Researcher: The target is holo-[acyl-carrier-protein] synthase from Mollicutes: MINNVGIDIVENKRIKLKKEFIIKVLSTNEIQTFNTKTKKQKKEFLAGRWAVKEAIIKTLDQAISMNKIDIEYVNQKPVIQNKELQNILISISHEKKYAIGIALKQSDNK

The starting minibinder is: DALEELLRRIFERIREAIPDAEEAERAASRAVDRVLEQLPPGAPFPPQVFLDVNGRRFVIPLSEEYRRVQ

Predicted structure:
């Protein structure tokens, strides 16, 4: 059963590469990936992670800091690594000017 | 069909918030399709979806008739 859906669309040019924002949005593991990117790729990466993390938070009853959410690509799909959030399916899409994140929270099977 | 209703309503809100919406519409369609591919067939949609477009917030209601796949 689908309990909640959150969708967030972000224009890439709204993203500024300020250290305070980067460490607010990205987990430690994600910062390592971010640091391998070109400047253009960094804005796109950060826009996507911000959009999808905003979408994830829309599905939650309790607030969580974005940098506590850890996302990794597994088989070319973004997957939340946090145990407590494993019932949330996500997708990140990019175009030249926009990033879109979607989060779909399923009910517990237990 | 629930997917077509959801996408149409998302596109309406994107067009309200973004003047040149075509890119955002394509990305939204792909993101929705990819997450739905991970669901078992016939999964019911929630009665509403929360959407944020460049900081503008929308709530998208889905009618019960269109929330189920027959």
């Amino acid at each position: 059963m689908i309990n909640n859906v959150g969708i967030d669309i972000v224009e890439n040019k709204r993203i500024k590469l300020k250290k305070e924002f980067i460490i607010k949005v990205l987990s430690t593991n994600e910062i390592q990936t971010f640091n391998t990117k070109t400047k253009k790729q960094k804005k796109e990466f950060l826009a996507g992670r911000w959009a999808v993390k905003e979408a994830i938070i829309k599905t939650l009853d309790q607030a969580i800091s974005m940098n506590k959410i850890d996302i990794e690509y597994v088989n070319q799909k973004p997957v939340i690594q946090n145990k407590e959030l494993q019932n949330i399916l996500i997708s990140i899409s990019h175009e030249k000017k926009y990033a879109i994140g979607i989060a779909l929270k399923q009910s517990d099977n237990k | 069909d629930a997917l077509e209703e959801l996408l149409r309503r998302i596109f309406e809100r994107i067009r309200e918030a973004i003047p040149d919406a075509e890119e955002a519409e394509r990305a939204a369609s792909r993101a929705v399709d990819r997450v739905l591919e991970q669901l078992p067939p016939g999964a019911p949609f929630p009665p509403q979806v929360f959407l944020d477009v460049n900081g503008r917030r929308f709530v998208i209601p889905l009618s019960e008739e269109y929330r189920r796949v027959q």

Modeller: Nothing here is measured in a lab: every structure and every effect is a computational prediction.

Researcher: The first step is p.Ala27Met, in the binder's second helix. Ala27 sits against target Ser93 and Ile100, its backbone hydrogen-bonding to Ser93. How does this affect the favourability of binding?

Modeller: It is predicted to go down. Methionine reaches target His94, Glu95, Tyr98 and Ala99, but the Ser93 bond disappears, as do polar contacts from binder Arg26, Arg30 and Ala31. Its bulk probably unseats the helix, so the starting design remains the template.

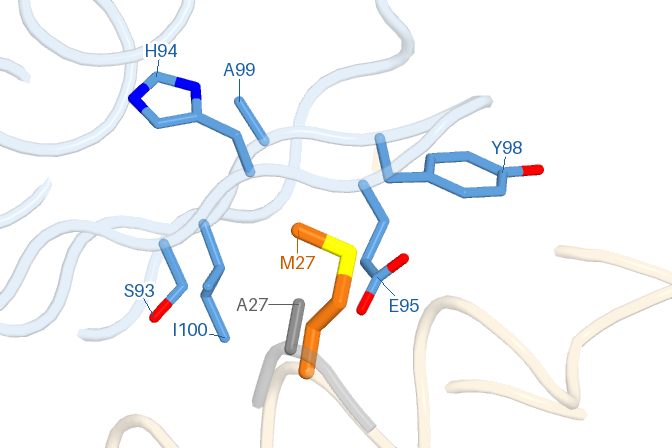
p.Ala27Met beside target Ser93, Glu95 and Ile100, with the old side chain gray, the new one orange and target residues blue. Throughout, dashed lines are the polar contacts of just the one model drawn; only those that persist from model to model count as bonds in the text.

Researcher: Take p.Asp20Asn, p.Ala27Ser and p.Leu39Phe together. Loop residue Asp20 grazes target Lys97 and Tyr98, while Leu39 meets target Ile2, Leu89, Leu104 and Gln106. A stronger binder or a weaker one?

Modeller: Weaker, by prediction, so all three are dropped. Ser27 adds hydrogen bonds to target Ser93, but binder Ala31 loses its own. Asn20 has no lasting contact and Phe39 keeps leucine's partners. No single mutation can be blamed.

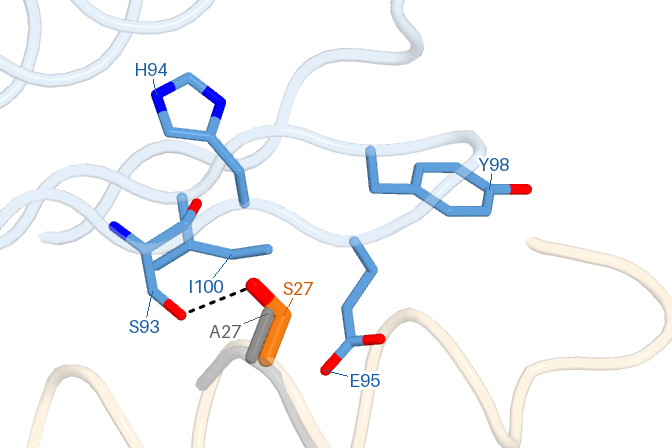
p.Ala27Ser with target Ser93, His94, Glu95 and Ile100.

Researcher: In the second helix, Glu23 touches target Lys97 and Tyr98, bonds to the Lys96 backbone and lies near the like-charged Glu95. Is complex formation favoured by p.Glu23Arg?

Modeller: The model disfavours it, and Glu23 stays. Arginine forms a salt bridge with target Glu95, but loses the backbone bond and approaches the positive Lys96. This lysine-bearing loop seems to suit an acid better.

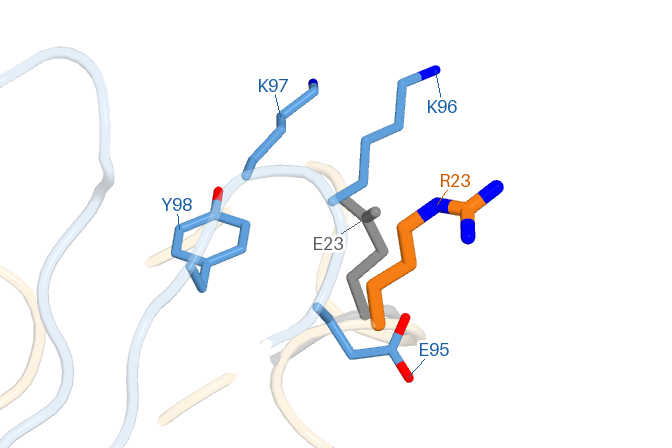
p.Glu23Arg with target Glu95, Lys96, Lys97 and Tyr98.

Researcher: Pro44, in the loop before the binder's strand, only brushes target Ile2. What does p.Pro44Glu do to the favourability of binding?

Modeller: It rises in the prediction, making this the template. Glu44 forms a backbone-to-backbone hydrogen bond with target Ile2, and binder Pro46 gains target Asn3 and Asn4. Proline lacks an amide hydrogen and restricts the chain, so removing it may matter more than adding charge.

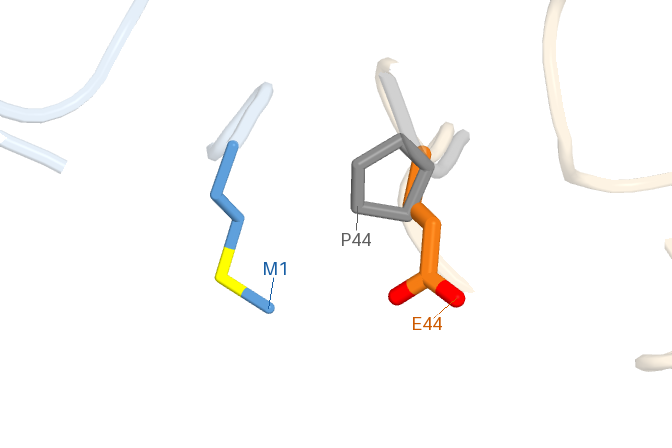
p.Pro44Glu near target Met1.

Researcher: Val32, in the second helix, hardly reaches target Ile102. Is the p.Val32Leu variant stronger or weaker?

Modeller: Neither; predicted binding is about equal, and the template stands. Leucine and binder Ala31 now contact target Ile102, but binder Val35 lets go of it, so the packing may simply be redistributed.

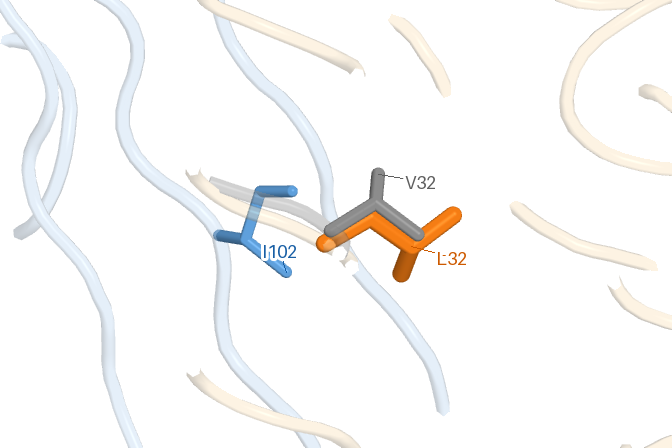
p.Val32Leu with target Ile102.

Researcher: Now p.Glu23Lys, p.Arg30Tyr and p.Leu51Phe. Glu23 holds the target's Glu95–Tyr98 stretch, Arg30 bridges to target Glu95 and bonds to the His94 backbone, and strand residue Leu51 covers target Ile7 and Ile9. Is the complex favoured?

Modeller: It is strongly disfavoured in the model, and the set is discarded. Lys23 loses its backbone bond, Tyr30 trades both polar links for contact with target Ser93, and Phe51 keeps the same partners. The missing polar anchors are a plausible cause, though their shares cannot be separated.

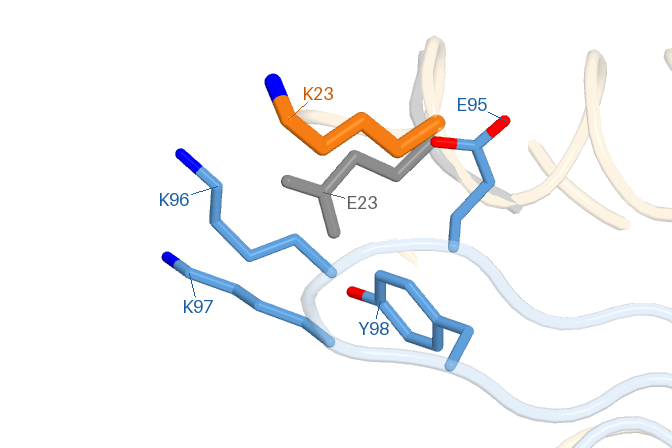
p.Glu23Lys with target Glu95, Lys96, Lys97 and Tyr98.

Researcher: Tyr66, near the binder's end, has no persistent target contact. How does p.Tyr66Phe affect favourability?

Modeller: It is essentially unchanged in the prediction, and Tyr66 stays. Phenylalanine is also clear of the target, so the hydroxyl appears irrelevant to the interface.

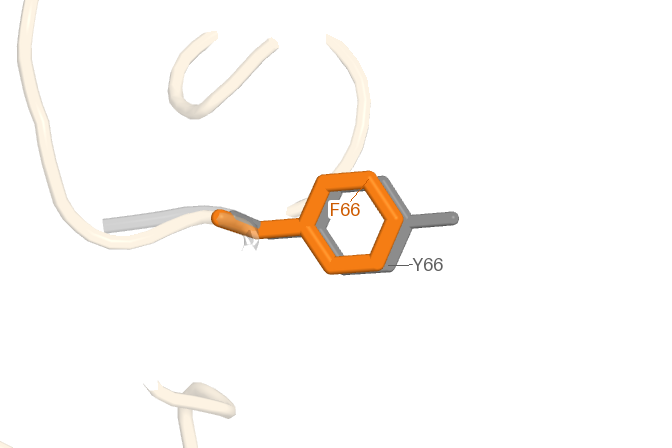
p.Tyr66Phe, with no target residue close enough to draw.

Researcher: Next come p.Leu3Arg, p.Val32Leu and p.Asn54Asp. Leu3, in the first helix, is off the interface, and Val32 skims target Ile102. Asn54, just past the strand, bonds to the backbones of target Ile9 and Glu11 and touches Arg14. Stronger or weaker?

Modeller: Stronger, as computed, and all three enter the template. Asp54 keeps those bonds and adds a salt bridge and a hydrogen bond to target Arg14, despite the nearby negative Glu11. Leu32 meets target Ile102, while Arg3 makes no steady contact. Since Leu32 alone changed little, the salt bridge is an attractive explanation, but it is never tested separately.

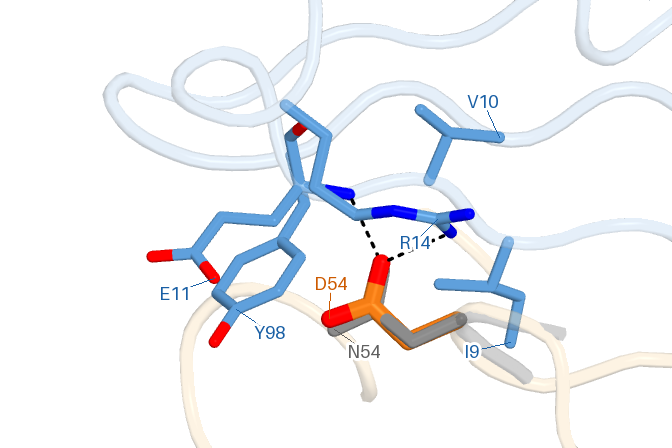
p.Asn54Asp with target Ile9, Glu11 and Arg14.

Researcher: Glu12, in the first helix, has no regular target partner. Does p.Glu12Ala favour the complex or disfavour it?

Modeller: Neither, the model suggests. Alanine finds no partner either, so this charge seems dispensable for the interface. The template keeps Glu12.

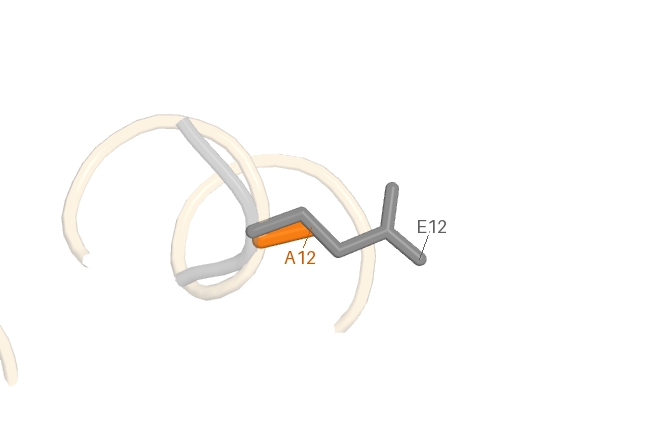
p.Glu12Ala, with no target residue within drawing range.

Researcher: Consider p.Glu23Lys, p.Arg34Gln and p.Pro46Gln. Glu23 bonds to the target's Lys97 backbone, helix residue Arg34 to its Ile92 backbone, and loop residue Pro46 rests on target Ile2 through Val5. What happens to favourability?

Modeller: It is predicted to fall sharply, so none is kept. Lys23 loses its bond and sits near target Lys96, another positive charge. Gln34 bonds to target Ser91 instead. Gln46 gains target Met1 and a backbone bond to Ile2, but leaves Asn4 and Val5. Any of these could contribute.

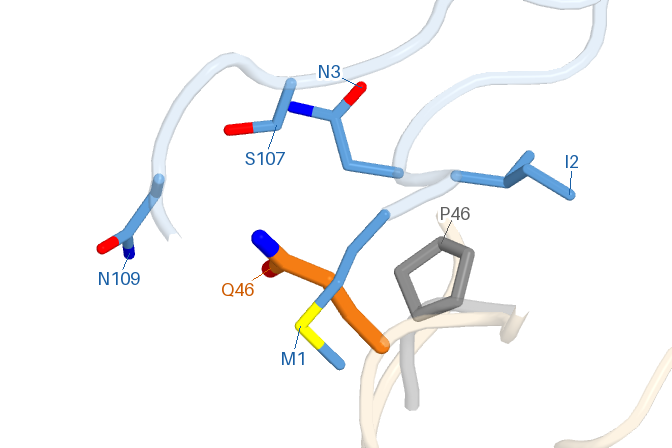
p.Pro46Gln, with the old binder laid onto the new pose, beside target Met1, Ile2 and Asn3.

Researcher: Strand residue Phe50 pairs its backbone with target Val5 and Ile7 and touches Lys58. Is the p.Phe50Trp variant stronger or weaker?

Modeller: Its expected affinity is much the same, so Phe50 remains. Tryptophan preserves those contacts, suggesting that backbone pairing matters more here than ring size.

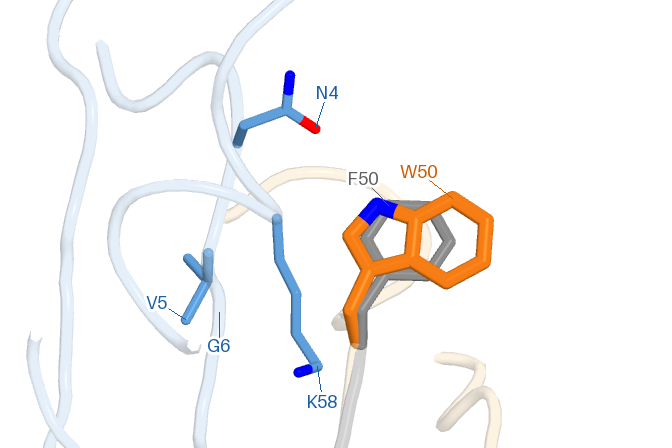
p.Phe50Trp with target Asn4, Val5, Gly6 and Lys58.

Researcher: Ala27 still lies against target Ser93 and Ile100. Does p.Ala27His favour complex formation?

Modeller: It is predicted to disfavour it, and alanine stays. Histidine hydrogen-bonds to target Ser93 and His94, but loses Ile100, while binder Glu23, Ala24 and Arg26 each shed a contact. As with methionine, new contacts apparently fail to make up for crowding the helix.

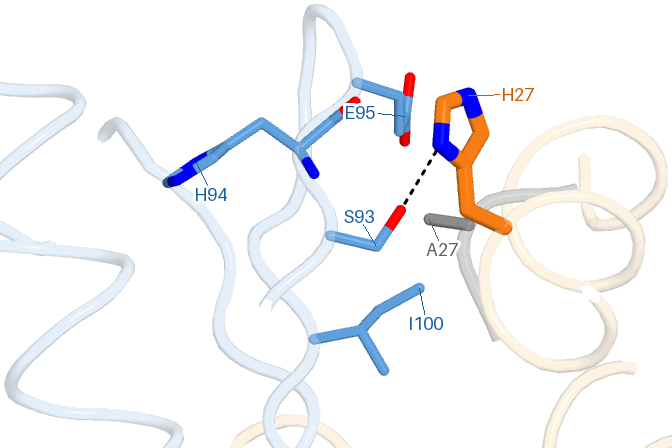
p.Ala27His with target Ser93, His94, Glu95 and Ile100.

Researcher: Gln38, ending the second helix, lightly touches target Lys77, Leu89 and Ile90. How does p.Gln38Tyr affect favourability?

Modeller: Computed favourability barely moves, and the template is unchanged. The ring settles against target Lys77 and Leu89, but binder Leu39 loses Leu89, perhaps cancelling the gain.

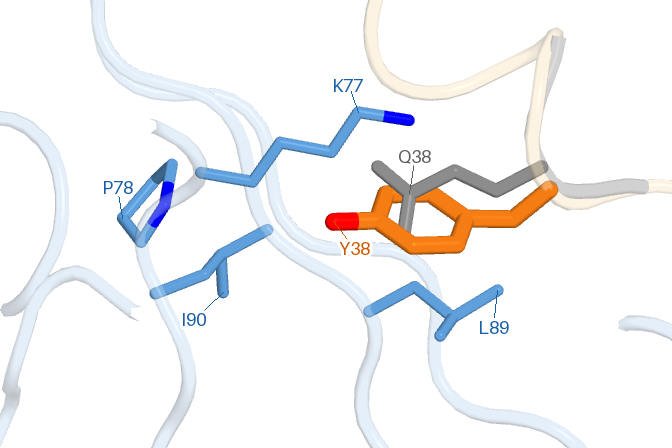
p.Gln38Tyr with target Lys77, Leu89 and Ile90.

Researcher: Ala2, at the start of the first helix, has no stable target contact. Does p.Ala2Leu give a stronger binder or a weaker one?

Modeller: A stronger one in the prediction, and it becomes the template. Leucine also stays off the target, although binder Glu23, Gln38 and Phe45 gain contacts with target Lys96, Leu89 and Leu104, respectively. The effect may be indirect; the contacts don't reveal how it arises.

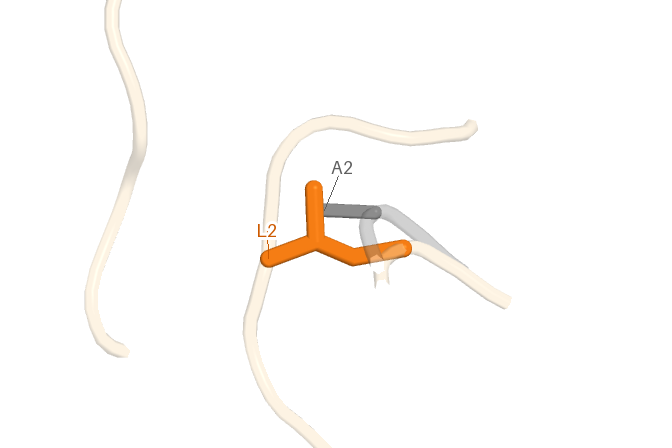
p.Ala2Leu, with no target residue near enough to show.

Researcher: Strand residue Asp52 pairs its backbone with target Ile7 and Ile9 and bridges to Lys58, close to Asp8. Is the complex favoured by p.Asp52Glu?

Modeller: Predicted formation is about the same, so Asp52 stays. Glutamate retains the pairing and salt bridge, though it also nears target Glu54, and binder Leu51 loses target Ile9. Either acid seems to serve.

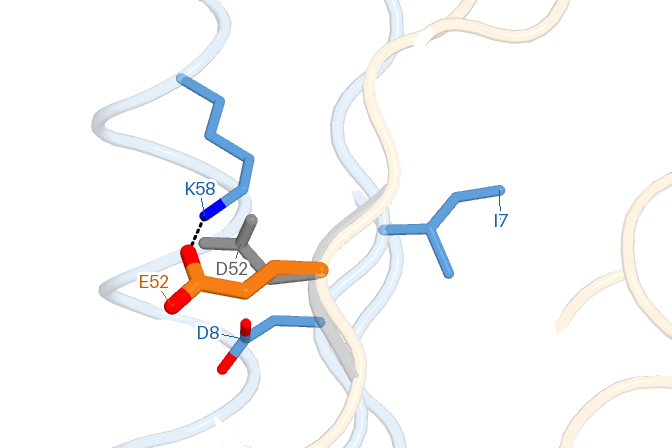
p.Asp52Glu with target Ile7, Asp8 and Lys58.

Researcher: Pro46 still rests on target Ile2, Asn3, Asn4 and Val5. What does p.Pro46Gln alone do to favourability?

Modeller: It drops steeply in the model, so proline is retained. Glutamine touches target Met1 and forms a backbone bond with Ile2, but abandons Asn3 through Val5. Proline's ring probably supplies both packing and a rigid approach to the strand. This mutation could account for much of the earlier triple's predicted loss.

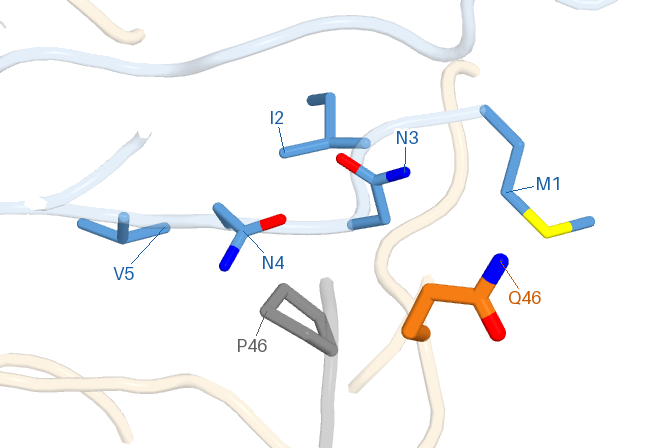
p.Pro46Gln with target Met1 through Val5.

Researcher: Which design is best overall?

Modeller: The one carrying p.Ala2Leu, p.Leu3Arg, p.Val32Leu, p.Pro44Glu and p.Asn54Asp. It is predicted to bind far better than the start, with a confidently modelled interface: DLREELLRRIFERIREAIPDAEEAERAASRALDRVLEQLPPGAEFPPQVFLDVDGRRFVIPLSEEYRRVQ

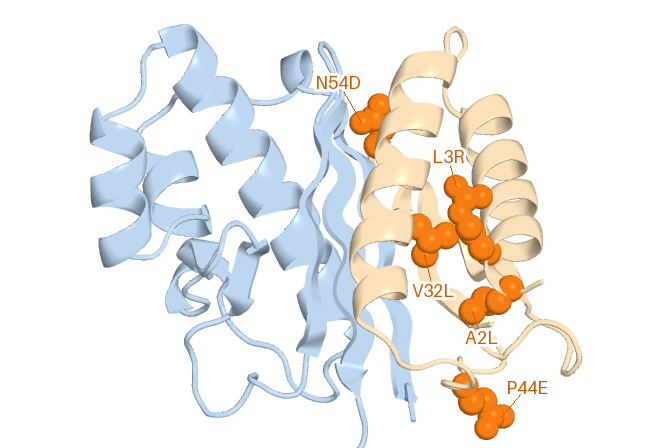
The final complex, with the target pale blue, the binder pale orange and side chains differing from the start as orange spheres.

Researcher: What does this target want from a binder?

Modeller: The predictions favour a binder strand, residues 49–53, paired along target Val5, Ile7 and Ile9, with hydrophobic side chains at 49, 51 and 53. An acid at binder position 52 meets target Lys58, and one at 54 may help through target Arg14. In the preceding binder loop, they favour proline at 46 but its replacement at 44.

Alongside, binder Ala31, Leu32, Val35 and Leu39 cover the target's hydrophobic Leu89, Ile100, Ile102 and Leu104. Binder position 27 does best with alanine, Arg26 and Arg30 pair with target Glu95, and Glu23 holds the target's lysine-bearing loop.

The changes to avoid in the binder are bulk at 27, positive charge at 23 and glutamine at 46. Larger rings at 38 or 50 bring no predicted gain, and a new hydrogen bond or salt bridge can accompany a worse prediction when existing contacts are lost.